# Side-chain replacements in a minibinder against a Streptomyces peroxiredoxin

The starting design was a helical minibinder of 64 residues, modelled against a thioredoxin-dependent peroxiredoxin from Streptomyces. All structures and effects on binding described here were computed, not measured.

Target sequence: MARGIQVGDKAPDFTLLSQAGAPVRLYDRLGDGVVVLYFYPKDETRGCTAEACAFRDSHEVFTDAGAEVIGVSSDSVHKHAAFAARHNLPFTLLSDEEGQVRKNYGVPSVLGIIPGRVTYVIDRQGTVRHVFNSLTNMDKHVDDALDVVRNIQTADPV

Starting design: PPYGFSDREMDILLDLLYIRLKDHPEVPERTIERRVRAFSRENRLYDSQQQMIMDVVHDFKANQ

Backbone model:
């Protein structure tokens, strides 16, 4: 049966526009390090703001560990720009207006109308090392991702 | 916990539900209600929590 992206799968590649209007290709960013890719329902909602702010508050820890945080929702480039400016979000937000990237990852919906909230940790080879699906547990999205990033970095050959 | 959502979890869900109902007014109330019942079973929600969700759907559709 069709399933979403699981640990061990190769992350589907994509190119989407950032809040600055610039194209961002996932696999180009993976060349620079681990990516924490998180899908969320909608800018400026209570839970989505809490999640973004939690990632923001850990931003330096992620970058020091060699990871880039990237958020994805179906909001427009313009809405992403306003959201990032209002909450001082230092990381990239990507606009998946048609929901095609969310569908390619198999991000499930809630009640058939709410896009799911799922965090993936993707290593430099494009292998998914972590998947966490929870609409409501914002801190665990961040904390578990950071643990996985640290485990990847300690296992890398030097 | 083994049963139900916390109050915080319910707040997050209901916030998103209201917003998505506004964005998808074409989805019939009965369709959403059926999905709510399935969701409640899958997540072991208390009957009161299921009713809270149903109340939001009903109130939204009644005020369209």

The binder's first helix supplied most of the interface. Its Leu16 lay among target Pro41, Thr45, Ile114 and Leu135, while its Glu9 and Ile12 met target Thr136. Binder Asp15 and Asp23 formed salt bridges with target Arg46 and Lys42, respectively. From the second helix, Arg35, Val36 and Phe39 gathered around Leu111, part of a largely hydrophobic target loop.

## Trial 1: R35E

Binder Arg35, which lay against target Leu111 and Gly112 and hydrogen-bonded to the Leu111 backbone, was replaced by glutamate. The R35E variant was predicted to bind better and became the baseline, the design on which further replacements were made.

Glu35 kept the packing without the hydrogen bond. Binder Leu13 and Leu17 now reached target Leu111, and binder Val27 reached target Ile113. A closer fit around the hydrophobic loop probably outweighed the lost bond.

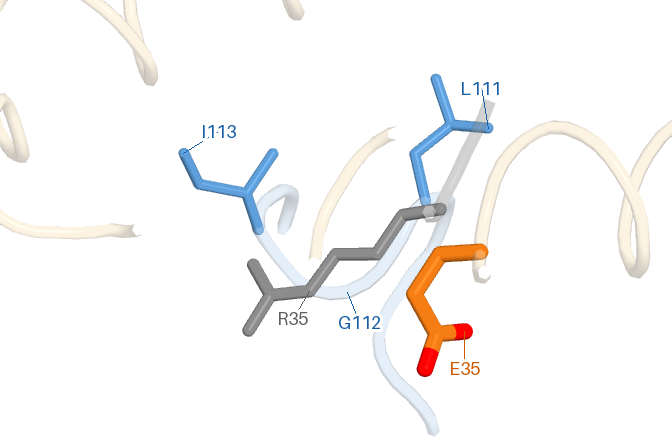
R35E, with the old side chain in gray, the new one in orange, and target Leu111, Gly112 and Ile113 in blue. Each close-up shows one of several predicted models, with close polar atoms joined by dashes; the text follows the consensus of the predictions, so the two can differ.

## Trial 2: R20E

Glutamate replaced Arg20 of the first helix, which touched target Ile113, Ile114 and Pro115 and hydrogen-bonded to the Ile113 backbone. R20E was expected to improve binding and was carried forward.

Glu20 preserved the packing and exchanged the hydrogen bond for a salt bridge with target Lys42. Removing a positive charge near that lysine may have mattered as much as the bridge itself.

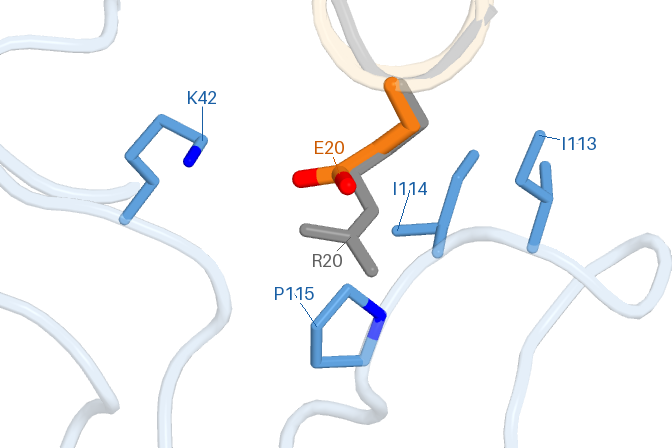
R20E beside target Lys42, Ile113, Ile114 and Pro115.

## Trial 3: E35F

Binder Glu35, resting on target Leu111 and Gly112, became phenylalanine. Following E35F, the binder was predicted to hold the target less tightly, so glutamate stayed.

The ring found no new partners. Although the neighbouring loop was hydrophobic, this position may have been too exposed to bury an aromatic group.

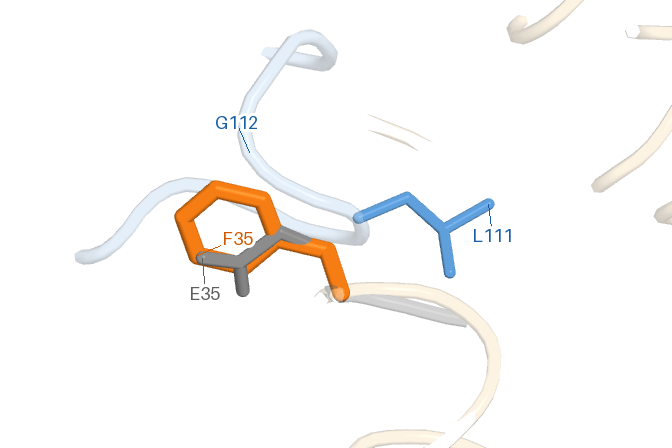
E35F beside target Leu111 and Gly112.

## Trial 4: V27L

Val27, in a binder loop touching target Ile113, was lengthened to leucine. The V27L variant bound far worse in the prediction and was dropped.

Leu27 still met Ile113, but the salt bridge between binder Asp15 and target Arg46 disappeared. The longer side chain may have disturbed how the binder was seated.

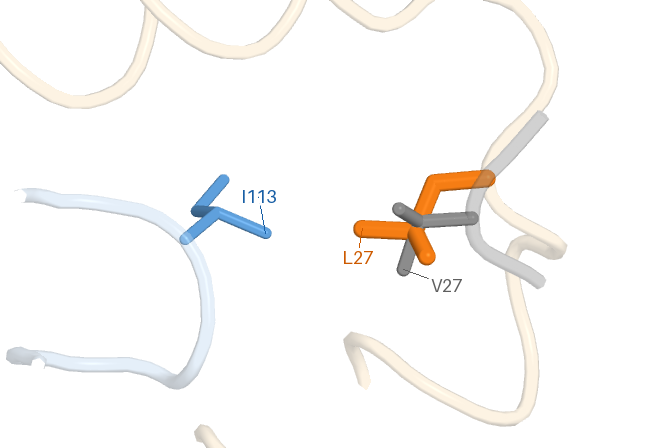
V27L beside target Ile113.

## Trial 5: I19R

Arginine replaced Ile19 of the first helix, which leaned on target Lys42 and Thr45. I19R was expected to leave binding about as it was and was not adopted.

Arg19 retained that packing and hydrogen-bonded to the backbone of target Glu44. Binder Asp15 gained a hydrogen bond to the target Arg46 backbone, and binder Glu20 settled against Lys42. The cost of desolvating a charge near that lysine may have cancelled these additions.

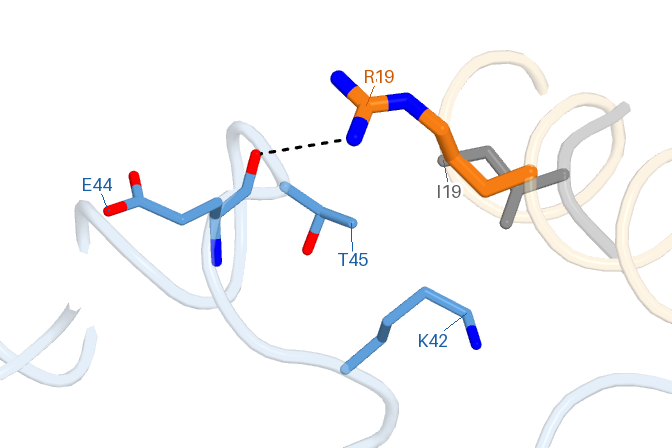
I19R beside target Lys42, Glu44 and Thr45.

## Trial 6: L16F

Binder Leu16, surrounded by target Pro41, Thr45, Ile114 and Leu135, became phenylalanine. Following L16F, modelled binding was far weaker, and the baseline stood.

The binder took a different pose, in which Phe16 had no lasting contact with the target. The ring was probably too large for the space leucine had occupied.

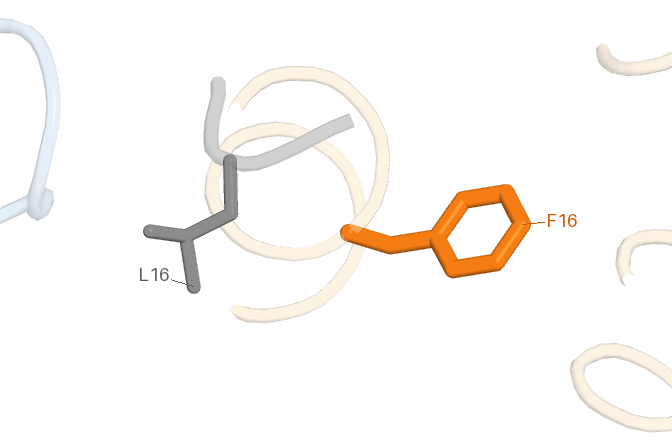
L16F, with the old binder laid onto the new pose and no target residue near enough to be drawn.

## Trial 7: F5L+L16D+E20D+F39K

Four binder residues changed together. Phe5, in a loop, had grazed target Thr136, and Leu16 had sat among target Pro41, Thr45, Ile114 and Leu135. Glu20 had paired with target Lys42 and lain along Ile113 to Pro115, while Phe39 had covered target Val110 and Leu111. The F5L+L16D+E20D+F39K variant was predicted to bind far worse and was discarded.

It could not be placed reliably on the target. Charges at the formerly hydrophobic positions 16 and 39 were plausible causes, but no replacement was isolated.

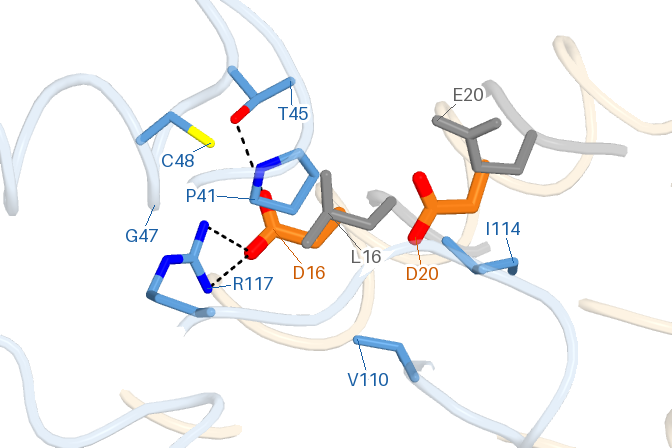
L16D+E20D with target Pro41, Thr45, Gly47, Cys48, Val110, Ile114 and Arg117.

## Trial 8: L16A

Alanine replaced binder Leu16, removing most of the side chain that touched target Pro41, Thr45, Ile114 and Leu135. L16A was expected to leave binding essentially unchanged, and leucine was retained.

Ala16 reached only Ile114, and binder Ile12 lost contact with target Gly47. Filling this space was apparently not essential, perhaps because alanine's strong preference for helices offset the lost packing.

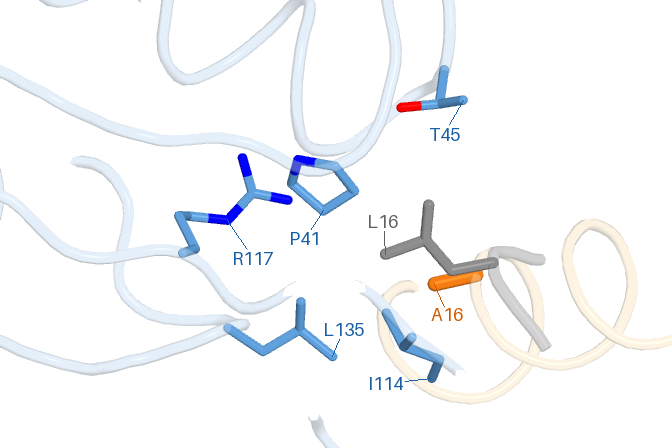
L16A with target Pro41, Thr45, Ile114, Arg117 and Leu135.

## Trial 9: L16V

Valine took the place of binder Leu16 among the same target neighbours. Following L16V, the binder was computed to bind less tightly, and the replacement was set aside.

Val16 touched target Pro41 and Ile114. Binder Leu17 also reached Ile114, and binder Asp15 hydrogen-bonded to the target Arg46 backbone. Since alanine had been tolerated, lost bulk could not readily explain the result. Valine's β-branched shape, which suits helices poorly, was a likelier cause.

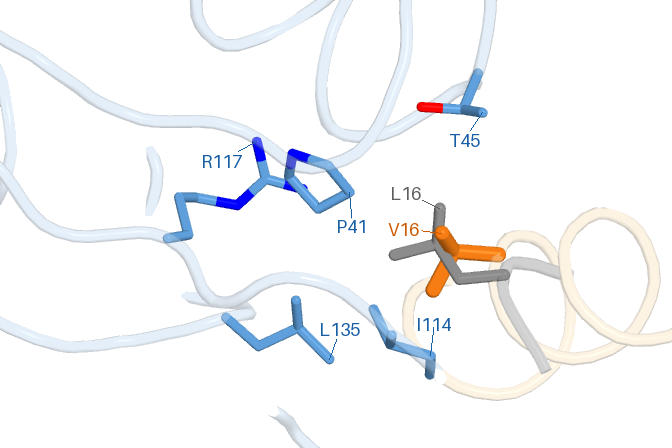
L16V with target Pro41, Thr45, Ile114, Arg117 and Leu135.

## Trial 10: D15E

Asp15 of the first helix, salt-bridged to target Arg46, was extended to glutamate. The D15E variant was predicted to bind better and became the baseline.

Glu15 lay against target Thr45 and Arg46 and hydrogen-bonded to the Arg46 backbone, while binder Glu20 lost its bridge to target Lys42. The extra methylene probably gave the acid the reach to fit this part of the target more closely.

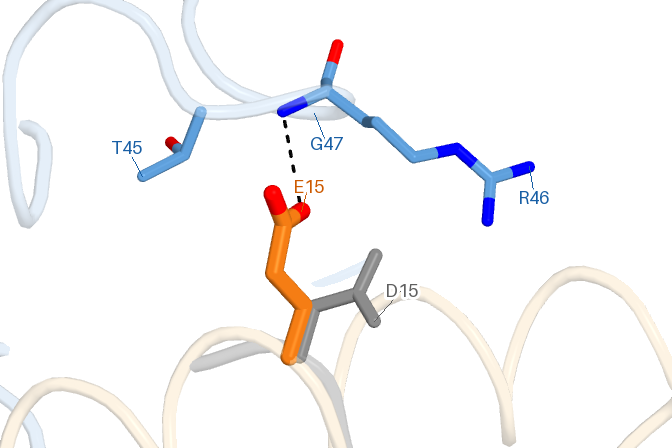
D15E beside target Thr45, Arg46 and Gly47.

## Trial 11: E35R

Binder Glu35, still against target Leu111 and Gly112, was returned to arginine. E35R was expected to weaken binding and was not kept.

The hydrogen bond to the Leu111 backbone reappeared, but binder Leu13 and Leu17 parted from target Leu111, and binder Val27 from target Ile113. This mirrored the first trial and again suggested that the packing was worth more than the bond.

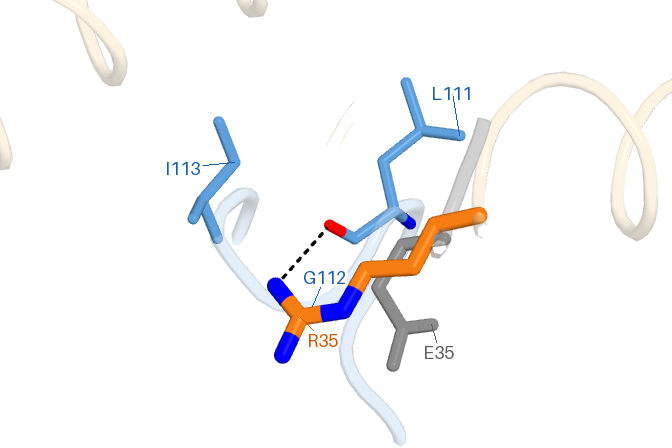
E35R beside target Leu111, Gly112 and Ile113.

## Trial 12: V27L

Leucine again replaced binder Val27 against target Ile113, now with Glu15 in the binder. Following V27L, predicted binding was weaker than the baseline's, so valine remained.

Leu27 kept the Ile113 contact, and the contacts offered no explanation for the decline. Losses in two backgrounds suggested that the binder loop accommodated valine's shape better.

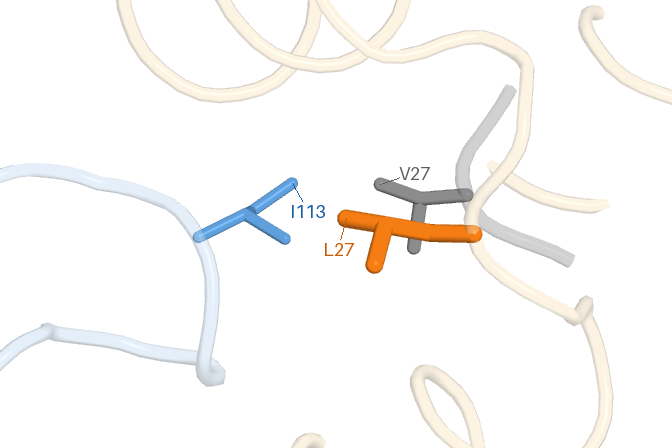
V27L next to target Ile113.

## Trial 13: H24I

His24, a binder loop residue with no persistent target contact, became isoleucine. The H24I variant was modelled as binding worse and was dropped.

Ile24 only brushed target Ile113. It may have altered the binder loop while burying too little surface to compensate.

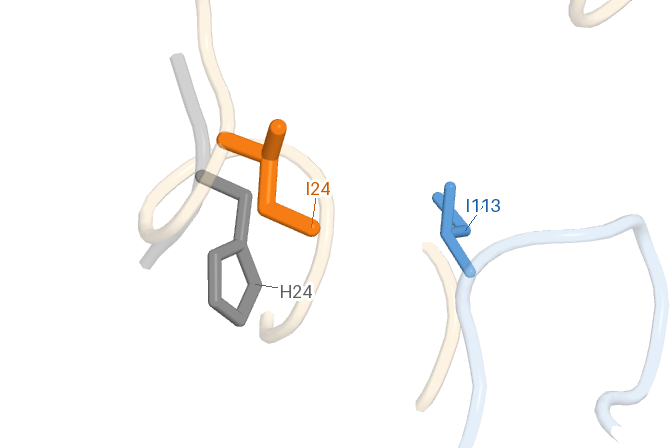
H24I beside target Ile113.

## Trial 14: D11T

Threonine replaced Asp11 of the first helix, which in the baseline formed a salt bridge with target Arg46. D11T was expected to make little difference to binding and was not adopted.

Thr11 rested against Arg46 without the charge pairing. The bridge probably contributed little, as is common for ion pairs exposed to water.

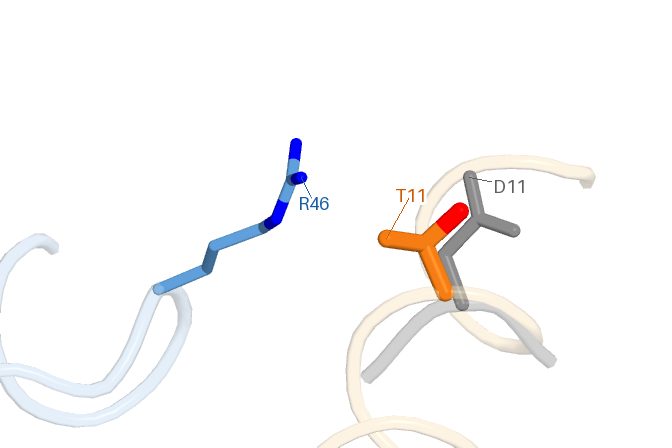
D11T beside target Arg46.

## Trial 15: D11A

Binder Asp11, with the same bridge to target Arg46, was trimmed to alanine. Following D11A, the binder was predicted to bind about as tightly as the baseline, which stayed in place.

Both Ala11 and binder Ile12 now touched Arg46. As with threonine, simple packing against the arginine appeared to serve as well as a charge at this position.

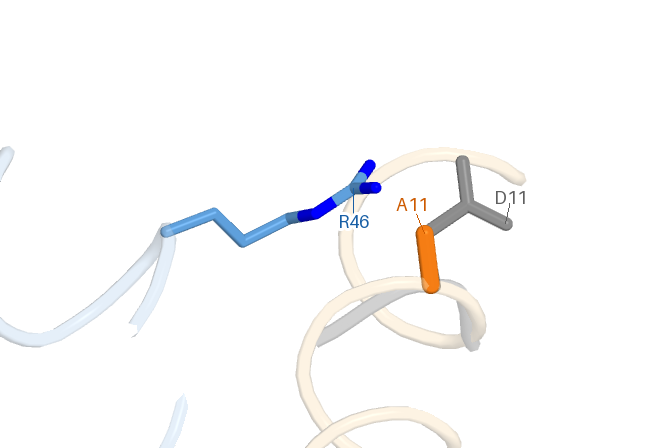
D11A beside target Arg46.

## Trial 16: D11A+E20G+I32M+E35R

Four replacements were combined. In the first helix, Asp11 had paired with target Arg46, and Glu20 had lain along target Ile113, Ile114 and Pro115. In the second, Ile32 had skimmed target Leu111 and Ile113, and Glu35 had met target Leu111 and Gly112. The D11A+E20G+I32M+E35R variant was predicted to bind better and became the baseline.

Binder Ala11 and Ile12 touched target Arg46, and Met32 settled on target Ile113, which Gly20 scarcely reached. Arg35 contacted target Leu111 and hydrogen-bonded to its backbone. Binder Leu13 and Leu17 lost their packing with Leu111, as did binder Glu15 with Arg46.

Alone, D11A had been neutral and E35R unfavorable. The gain may therefore have come from methionine's flexible reach, from removing the side chain at position 20, or from the combination; the trial could not separate these.

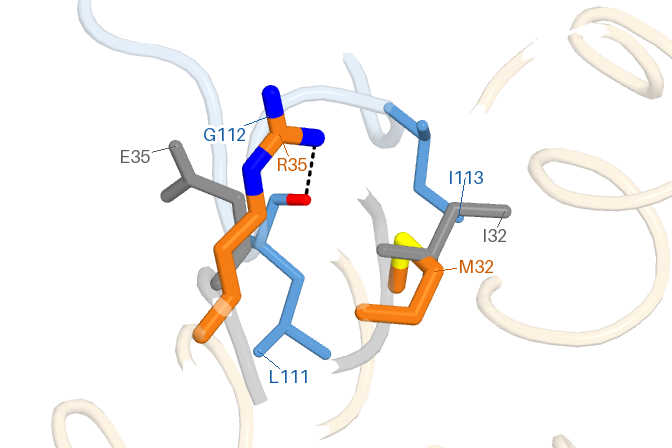
I32M+E35R beside target Leu111, Gly112 and Ile113.

## Trial 17: I12W

Tryptophan replaced Ile12 of the first helix, which contacted target Arg46, Gly47, Thr136 and Met138. I12W was expected to leave binding much the same, and isoleucine stayed.

Trp12 kept those partners and added target Ala50. Binder Ala11 traded its packing against Arg46 for a hydrogen bond from its own backbone. The site seemed open enough to admit a large ring without rewarding it.

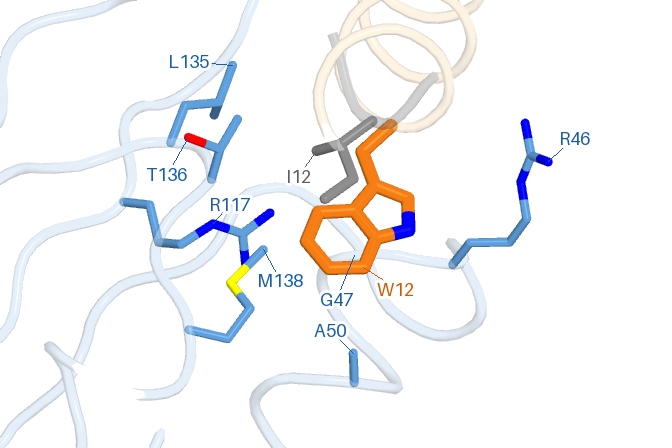
I12W with target Arg46, Gly47, Ala50, Arg117, Leu135, Thr136 and Met138.

## Trial 18: R8E+D47Y+M52Q+D59N

Binder Arg8, in the first helix, had lightly touched target Ala50, whereas Asp47, Met52 and Asp59, in the third, had no consistent target contact. Following R8E+D47Y+M52Q+D59N, computed binding roughly matched the baseline's, and the replacements were not carried forward.

Glu8 formed a salt bridge with target Arg46, and the other three positions stayed out of the interface. Another acid may have been redundant at an arginine already engaged by binder Glu15, although offsetting effects could not be excluded.

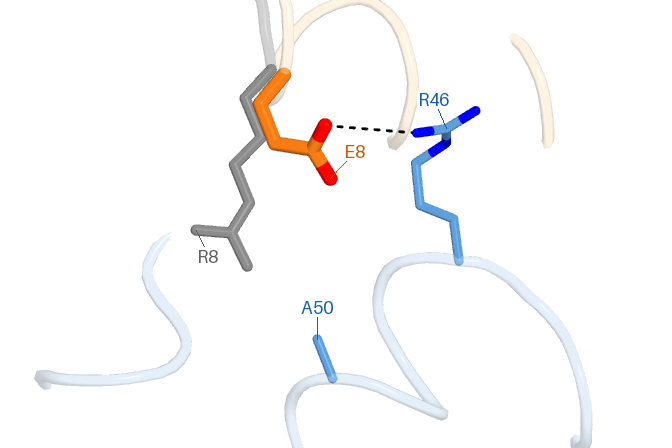
R8E beside target Arg46 and Ala50.

## The final design: D11A+D15E+R20G+I32M

The best design was that of trial 16, which had a confidently modelled interface and was predicted to bind far better than the start. Position 35 had returned to its original arginine.

Final design: PPYGFSDREMAILLELLYIGLKDHPEVPERTMERRVRAFSRENRLYDSQQQMIMDVVHDFKANQ

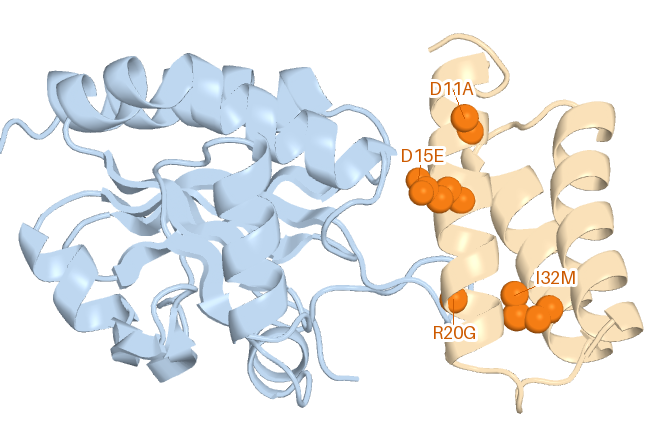
The final complex, with the target in pale blue, the binder in pale orange, and side chains that differ from the start as orange spheres.

## What the predictions favored

At target Thr45 and Arg46, the predictions favored glutamate over aspartate at binder position 15. In the final design it engaged both the backbone and the charge of Arg46. Further acids nearby seemed dispensable, since binder position 11 accepted alanine or threonine. Binder position 12 took either isoleucine or tryptophan against target Thr136 and Met138, while binder Glu9, never varied, hydrogen-bonded to Thr136.

The target loop from Val110 to Ile114 was met mainly by nonpolar packing, in the end from binder Leu16, Leu21, His24, Met32 and Phe39. Binder position 16 did best with leucine or alanine, and position 20 did better with glutamate than arginine. At binder position 35, glutamate was preferred in every single replacement. Arg35, like Gly20 and Met32, was supported only as part of a combination.

The predictions argued against phenylalanine or valine at binder position 16, isoleucine at 24, leucine at 27 and phenylalanine at 35, and against the combination that put charges at 16 and 39. Overall, they favored an acid long enough to fit against target Arg46 and well-fitted packing around target Leu111 and Ile113, while extra bulk or extra polar bonds brought no dependable gain.